# Substitutions in a nanobody against a glutathione-dependent peroxiredoxin

The target is a glutathione-dependent peroxiredoxin from Gammaproteobacteria.

Target sequence: MLSEGKSLPNADIFLMTDDGPAKKKSNEVFTNGKIVIFAVPGAFTPTCTNQHFPSFLKNYDQIISKGVEKVFCVTVNDPFVTQAWSSANDPDSKIHVVCDPKIDFTNKIDMAVDLSDFGLNVRSKRYAIIVENLNILKVLIEPNLPEAKVSNAEEVLKFL

Starting nanobody, numbered sequentially along the chain: EVQLLESGGGLVQPGGSLRLSCAASGRTDSIEAMGWFRQAPGKGREFVATIYWRSGRTYYGDSVKGRFTISRDNSKNTAYLQMNSLRAEDTAVYYCAADVIGFYGPTGASDYDYWGQGTQVTVSS

Co-folded model of the target and the binder:
Amino acid sequence: MLSEGKSLPNADIFLMTDDGPAKKKSNEVFTNGKIVIFAVPGAFTPTCTNQHFPSFLKNYDQIISKGVEKVFCVTVNDPFVTQAWSSANDPDSKIHVVCDPKIDFTNKIDMAVDLSDFGLNVRSKRYAIIVENLNILKVLIEPNLPEAKVSNAEEVLKFL
Amino acid sequence: EVQLLESGGGLVQPGGSLRLSCAASGRTDSIEAMGWFRQAPGKGREFVATIYWRSGRTYYGDSVKGRFTISRDNSKNTAYLQMNSLRAEDTAVYYCAADVIGFYGPTGASDYDYWGQGTQVTVSS
Repeated sequence: MLSEGKSLPNADIFLMTDDGPAKKKSNEVFTNGKIVIFAVPGAFTPTCTNQHFPSFLKNYDQIISKGVEKVFCVTVNDPFVTQAWSSANDPDSKIHVVCDPKIDFTNKIDMAVDLSDFGLNVRSKRYAIIVENLNILKVLIEPNLPEAKVSNAEEVLKFL
Repeated sequence: EVQLLESGGGLVQPGGSLRLSCAASGRTDSIEAMGWFRQAPGKGREFVATIYWRSGRTYYGDSVKGRFTISRDNSKNTAYLQMNSLRAEDTAVYYCAADVIGFYGPTGASDYDYWGQGTQVTVSS
């Protein structure tokens, strides 16, 4: 369950690496100081691509200036899809996309949503969190999945 | 849990050469890539070069391509930066950095988890 004051779970996640897709443990990736994690229902989908992800790119320097070490985007897409998405939208690789194709991380924080009726399979809800040394400091969850109104970077900055 | 120690900085004339070294200690088995960044006074950190630890694949910043060469010696856990044809604009503190997560294309400072203290390179007549 995604709650302020709780620790992030240790889950199987995937990254694109120089050697191709690699399985990692989320505690090995999400451990360095203060970080921001936001999650999107899917790479290449309209709100994710046109609103949510760009808000973090636009505000990246300001977020880092507040002491944030890294900004991560979680999605259930595989590393080949996310690498293509990141290359098209973030050529300087400012935001690190973490892939959850087993839905292991997303299930452990209770953020899975079944979008099969829209042809999307099980996906992540849209949220943003501020984390320090695996401890959840702030949780911002979208009540309406197609919207990026409470979990965008402008809202995250208010709590940094 | 990775410590980095740079050496080889100093004063050099324009057109000269320097070789920087970065010795890694601690949990060196976790290193996925080693990189060099530089910071001139009043400027932000600029990407210089990176080398993937296993493959040896390299990346270079545009301002140093053709002049600088990054390499590594896995048996010594050491990365090297050979700097040739040095110019006044190469004057900076040079920082070694280690990426232990393994993100693709680690050319940004945020990709690196451990940093050395820096070594001064001054290019002056």

Every structure and outcome here was computed, and none was measured.

## Mutant 1: E32I

E32I, in CDR1, came out behind the starting design in the prediction. The glutamate had formed a salt bridge with target K24, and the mutant could not be placed reliably on the target. Isoleucine offers a lysine neither a charge nor a hydrogen bond, which probably explains the loss.

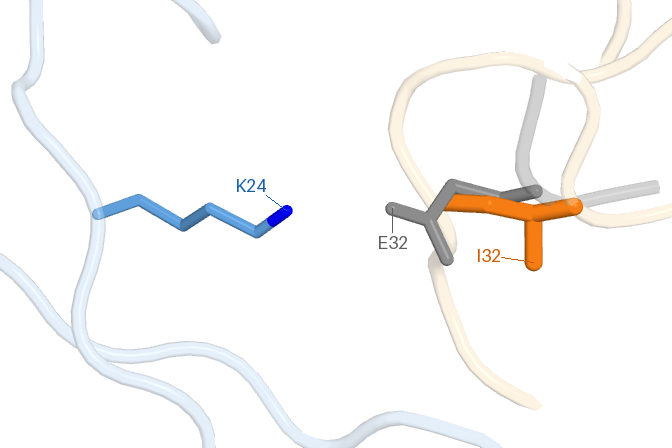
E32I near target K24, with the old side chain in gray, the new one in orange and target residues in blue. Only one of the repeated predictions is pictured each time, with dashes for its possible hydrogen bonds; the text goes by what most predictions agree on, which may be fewer bonds.

## Mutant 2: S110E

The predicted effect of S110E, in CDR3, was negative. The serine had hydrogen-bonded to target Y60 and, through its backbone, to target K70. The mutant's pose was uncertain, but a long, charged glutamate may fit poorly where a small hydroxyl sat.

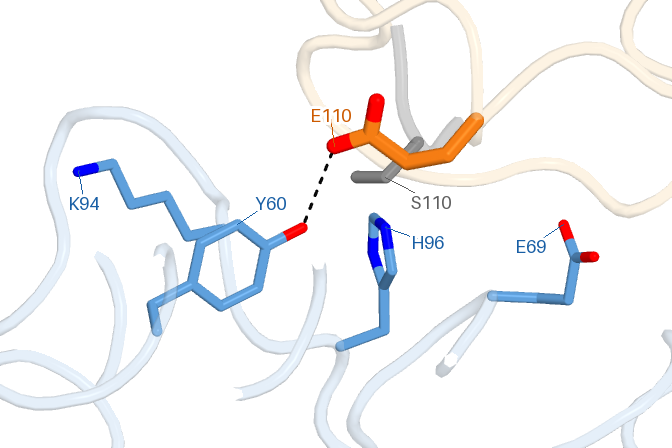
S110E with target Y60, E69, K94 and H96.

## Mutant 3: Y104S

Y104S, in CDR3, was predicted to be tolerated, and the starting design remained the running best. The tyrosine had rested against target M16, T17, D18 and Q83. Serine kept only the T17 packing and a backbone-to-backbone hydrogen bond with M16, suggesting that the main chain mattered more than the ring. Elsewhere, binder F103 reached target V29, while binder S55 lost its hydrogen bond to target D18.

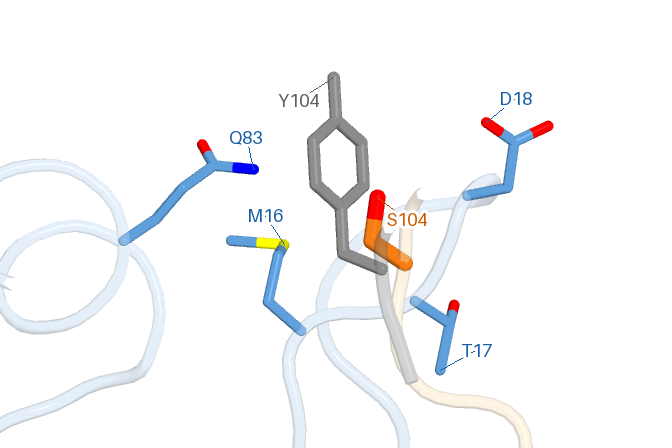
Y104S with target M16, T17, D18 and Q83.

## Mutant 4: Y112K

Y112K, in CDR3, brought a large predicted loss. The tyrosine had only grazed target K70, so its contacts do not explain the result, and the mutant had no dependable pose. The ring may have supported the loop's shape, or the new positive charge may have been unwelcome near K70.

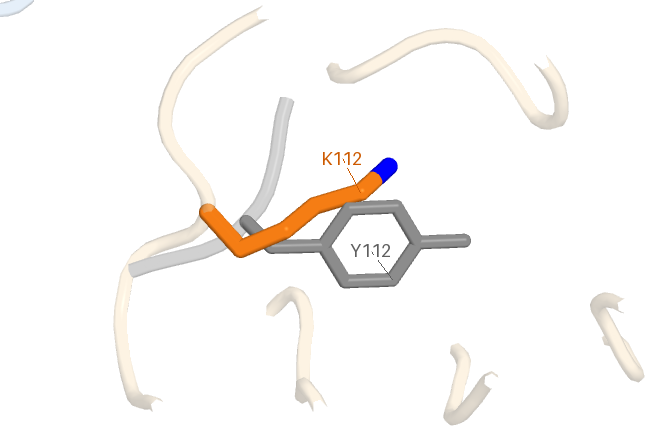
Y112K laid onto the earlier design's pose, with no target residue close enough to be drawn.

## Mutant 5: R57Q

With R57Q, in CDR2, predicted affinity was lower. The arginine had made a salt bridge with target D18, and the mutant's placement was unresolved. Glutamine can donate hydrogen bonds but is shorter and neutral, so this acidic loop seems to prefer a charged partner.

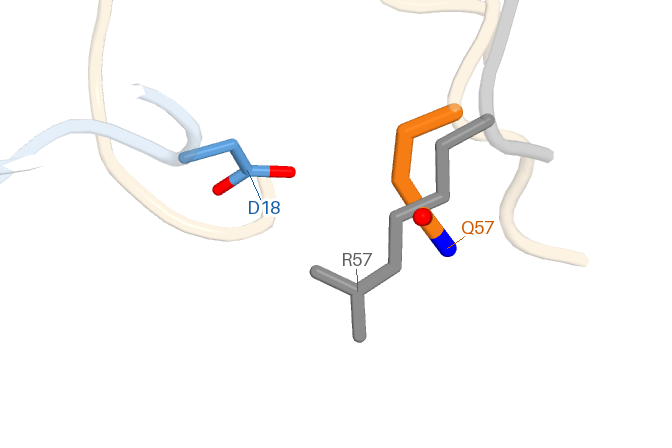
R57Q beside target D18.

## Mutant 6: Y104H

Y104H left predicted affinity about level and was not kept. Histidine preserved the main-chain hydrogen bond with target M16 and lay against M16 and T17, giving up D18 and Q83. Binder R57 added a hydrogen bond to the backbone of target D18, and binder F103 picked up target V29 and V98. As with serine, the tyrosine ring looked dispensable.

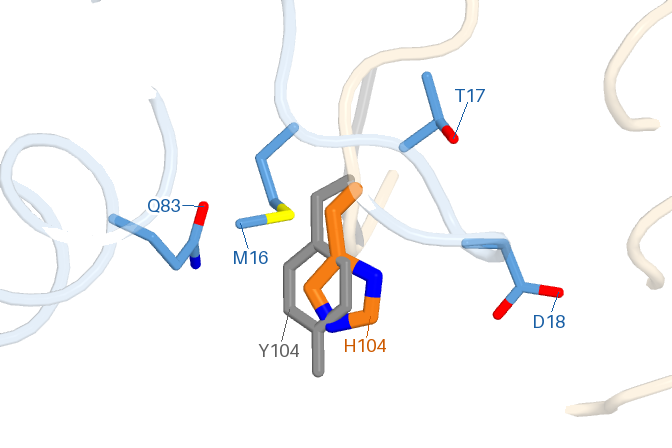
Y104H with target M16, T17, D18 and Q83.

## Mutant 7: G102I

G102I, in CDR3, was predicted to be severely damaging. The glycine had only brushed target M16 and T17, and no trustworthy complex emerged for the mutant. Glycine takes little room and permits unusual backbone angles, so a side chain here may have crowded the target or distorted the loop.

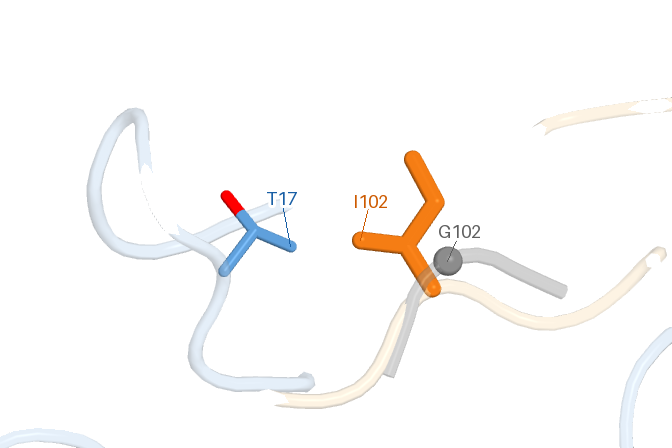
G102I beside target T17.

## Mutant 8: I101Y

I101Y, in CDR3, came out far behind in the prediction. The isoleucine had nestled against target V29 and K70 while its backbone hydrogen-bonded to target K24. The mutant's binding mode was unclear, but a long ring with a polar tip may be a poor match for a spot that suited a compact hydrophobic group.

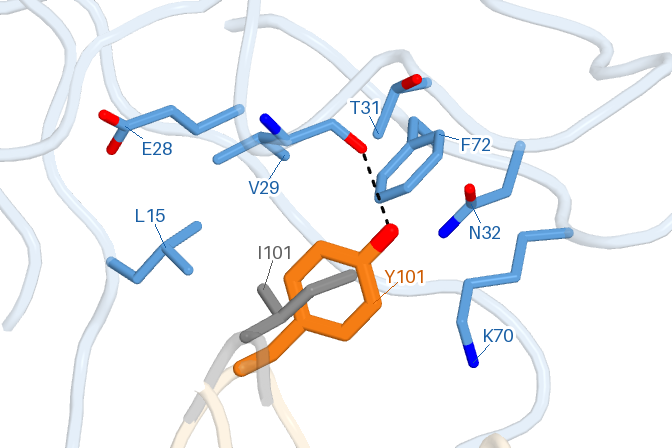
I101Y with target L15, E28, V29, T31, N32, K70 and F72.

## Mutant 9: Y52F

The predicted effect of Y52F, in CDR2, was neutral, and the tyrosine stayed. Both rings leaned on target D18, which suggests that the hydroxyl contributed little.

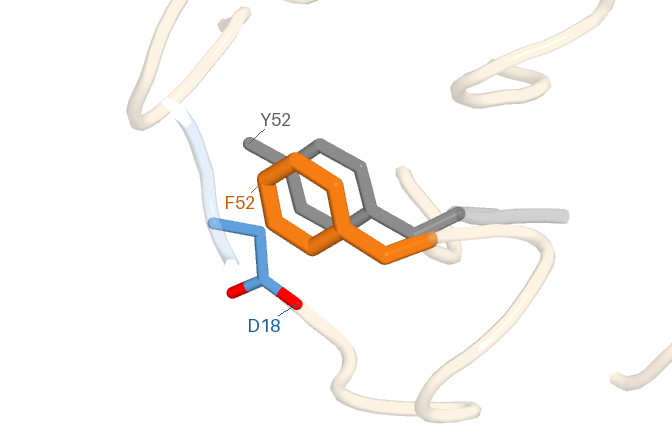
Y52F beside target D18.

## Mutant 10: R54V

Predicted affinity was much lower with R54V, in CDR2. The arginine had formed a salt bridge with target D19, and the mutant could not be positioned with any certainty. Valine has neither the reach nor the charge to replace it. Together with R57Q, this pointed to charge pairing with the target's adjacent aspartates as an important anchor.

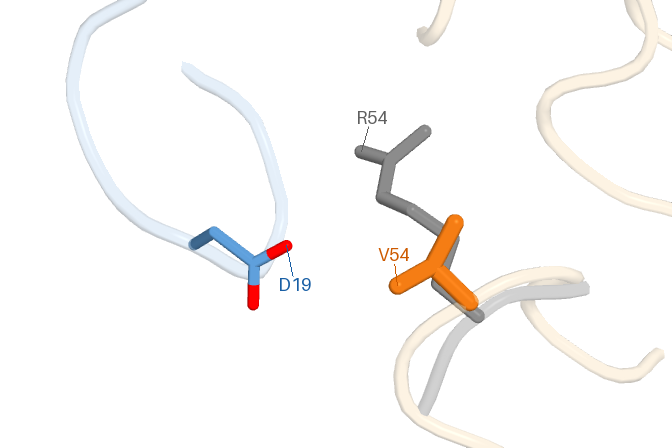
R54V beside target D19.

## Mutant 11: I101E

I101E produced a large predicted loss. No reliable pose was found to replace the one in which isoleucine met target V29 and K70. A carboxylate might seem a good partner for that lysine, but it would probably be costly to shield from water against the valine.

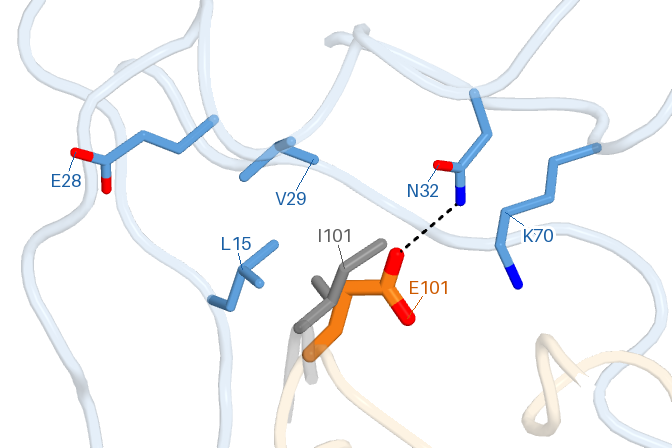
I101E with target L15, E28, V29, N32 and K70.

## Mutant 12: E32Y

E32Y gave a predicted gain and became the running best. The salt bridge with target K24 turned into a hydrogen bond, and the ring settled against target T17 and D19. Unlike isoleucine, tyrosine could add packing while still offering the lysine a polar partner, a plausible reason for their different outcomes.

Elsewhere, binder R54 gained packing with target D19, as did binder F103 with target V29. Binder S110 hydrogen-bonded to the backbone of target E69, while binder D113 lost its salt bridge with target K70.

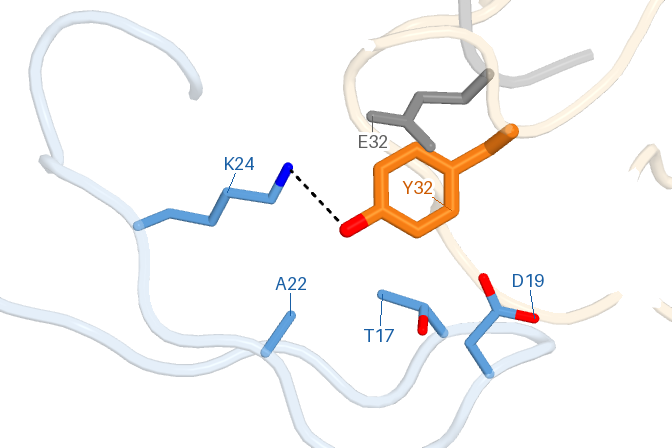
E32Y with target T17, D19, A22 and K24.

## Mutant 13: I101N

Added to the E32Y design, I101N was predicted to be highly damaging. In that design, the isoleucine's clear contact was its backbone hydrogen bond to target K24, and the mutant's pose was in doubt. Asparagine is close in size but polar, so hydrophobic character and branched shape probably mattered here, perhaps by holding the loop in place.

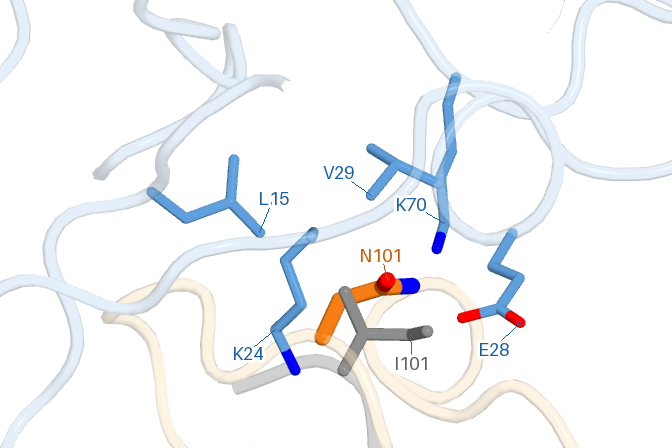
I101N with target L15, K24, E28, V29 and K70.

## Mutant 14: G102N

The predicted effect of G102N was strongly negative. The glycine's light touch on target M16 and T17 did little to explain this, and the mutant did not settle into a credible complex. With both a hydrophobic and a polar replacement faring badly, the likely requirement was glycine's small size or backbone freedom.

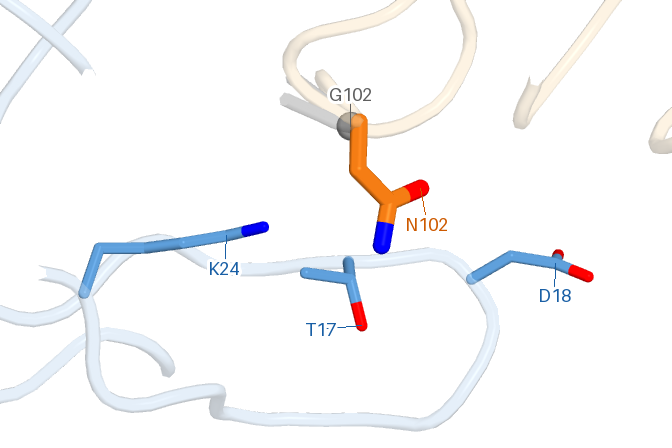
G102N with target T17, D18 and K24.

## Mutant 15: D111Y

D111Y, in CDR3, came out far ahead in the prediction, making E32Y + D111Y the running best. The aspartate had hydrogen-bonded to target H96. Tyrosine instead lay against target S93 and H96 and hydrogen-bonded to the backbone of target I95.

The pose also shifted. Binder S110 traded its hydrogen bond to the backbone of target E69 for one from its own backbone to target H96, and binder D113 regained its salt bridge with target K70. Packing was lost between binder R54 and target D19, and between binder Y104 and target Q83. The gain could therefore have come from removing the charge and reseating the loop as much as from the ring.

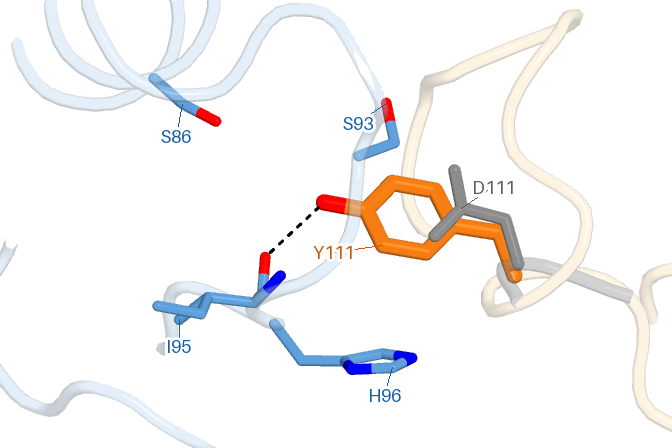
D111Y with target S86, S93, I95 and H96, the old binder laid onto the new pose.

## Mutant 16: F103R

F103R, in CDR3, lowered predicted affinity sharply. The phenylalanine had sat among target L15, V29, F72, H96, V97 and V98, a mostly hydrophobic patch formed largely by strands. The mutant yielded no convincing pose, probably because arginine brought a charge to this greasy surface and lacked the aromatic ring that fitted it.

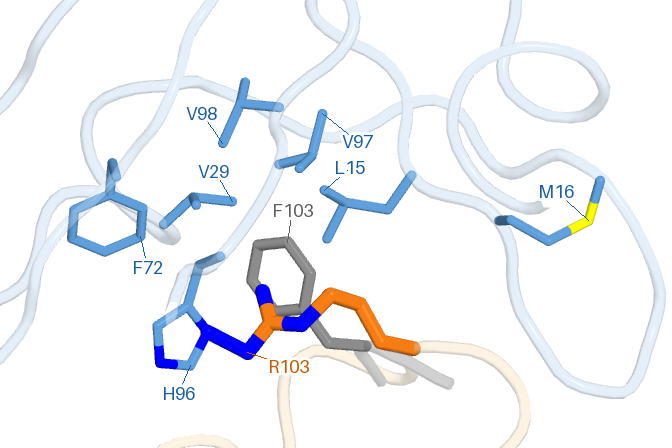
F103R with target L15, M16, V29, F72, H96, V97 and V98.

## Mutant 17: F103L

F103L fell far behind the running best in the prediction. Its placement was too uncertain to show which contacts with the same patch survived. Since leucine is also hydrophobic, the site seems to require more than that, perhaps a broad, flat ring beside target F72 and H96.

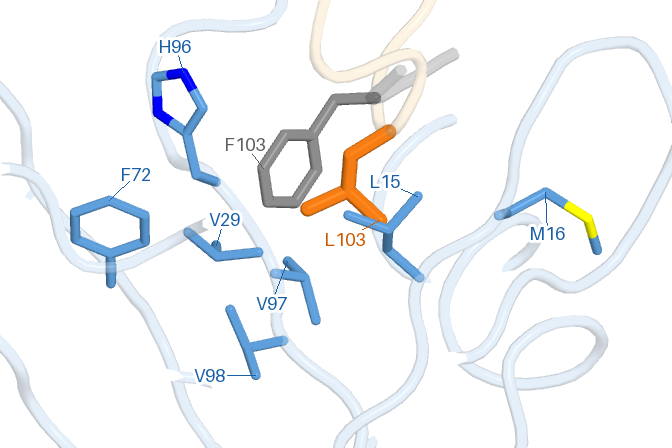
F103L laid onto the earlier design's pose, with target L15, M16, V29, F72, H96, V97 and V98.

## Mutant 18: Y111T

Y111T made little difference to predicted affinity, and the tyrosine was kept. Threonine lost the hydrogen bond to the backbone of target I95 and only skimmed target K70, S93 and H96. Binder S110 may have compensated, gaining hydrogen bonds with target K70, K94 and H96. That a small neutral residue did about as well suggested that the earlier gain owed more to removing aspartate than to adding a ring.

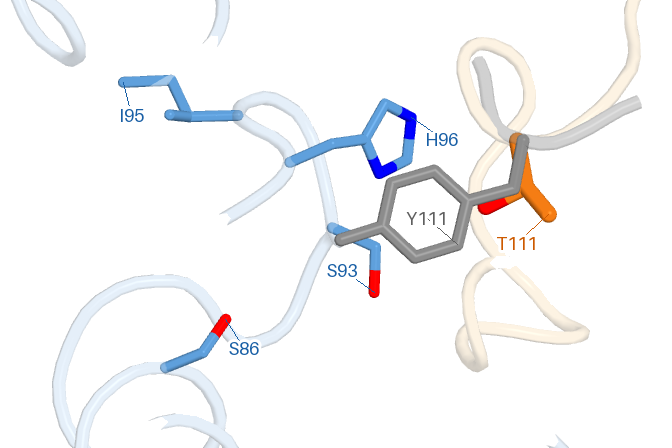
Y111T with target S86, S93, I95 and H96.

## The final design

The best design overall was E32Y + D111Y. It came out far ahead of the start in the prediction, with moderate confidence in its modelled interface.

Final sequence: EVQLLESGGGLVQPGGSLRLSCAASGRTDSIYAMGWFRQAPGKGREFVATIYWRSGRTYYGDSVKGRFTISRDNSKNTAYLQMNSLRAEDTAVYYCAADVIGFYGPTGASYYDYWGQGTQVTVSS

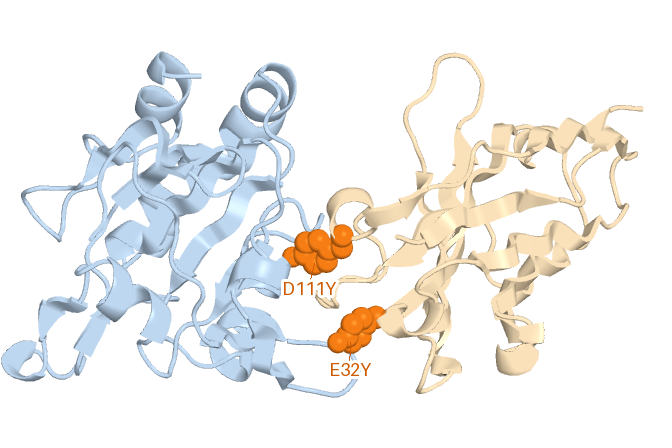
The whole final complex, with the target in pale blue, the binder in pale orange and the side chains that differ from the start as orange spheres.

## What this target wants from a binder

The predictions favor a CDR3 that keeps I101, G102 and F103: a branched hydrophobic residue by target V29, a glycine, and an aromatic ring on the patch around target L15, F72 and V98. Every substitution tried in this stretch brought a large predicted loss.

On the target's acidic loop, they favor arginines at binder positions 54 and 57, paired with target D19 and D18. Binder position 32 did best with tyrosine, which combined packing on target T17 with a hydrogen bond to target K24. Near target H96, they favor a neutral residue at binder position 111, either tyrosine or threonine.

Binder position 104, which pairs with target M16 through its backbone, accepted serine or histidine, and position 52 accepted phenylalanine. The predictions argue against isoleucine at binder position 32, glutamate in place of S110, and lysine in place of Y112, even though that tyrosine hardly met the target.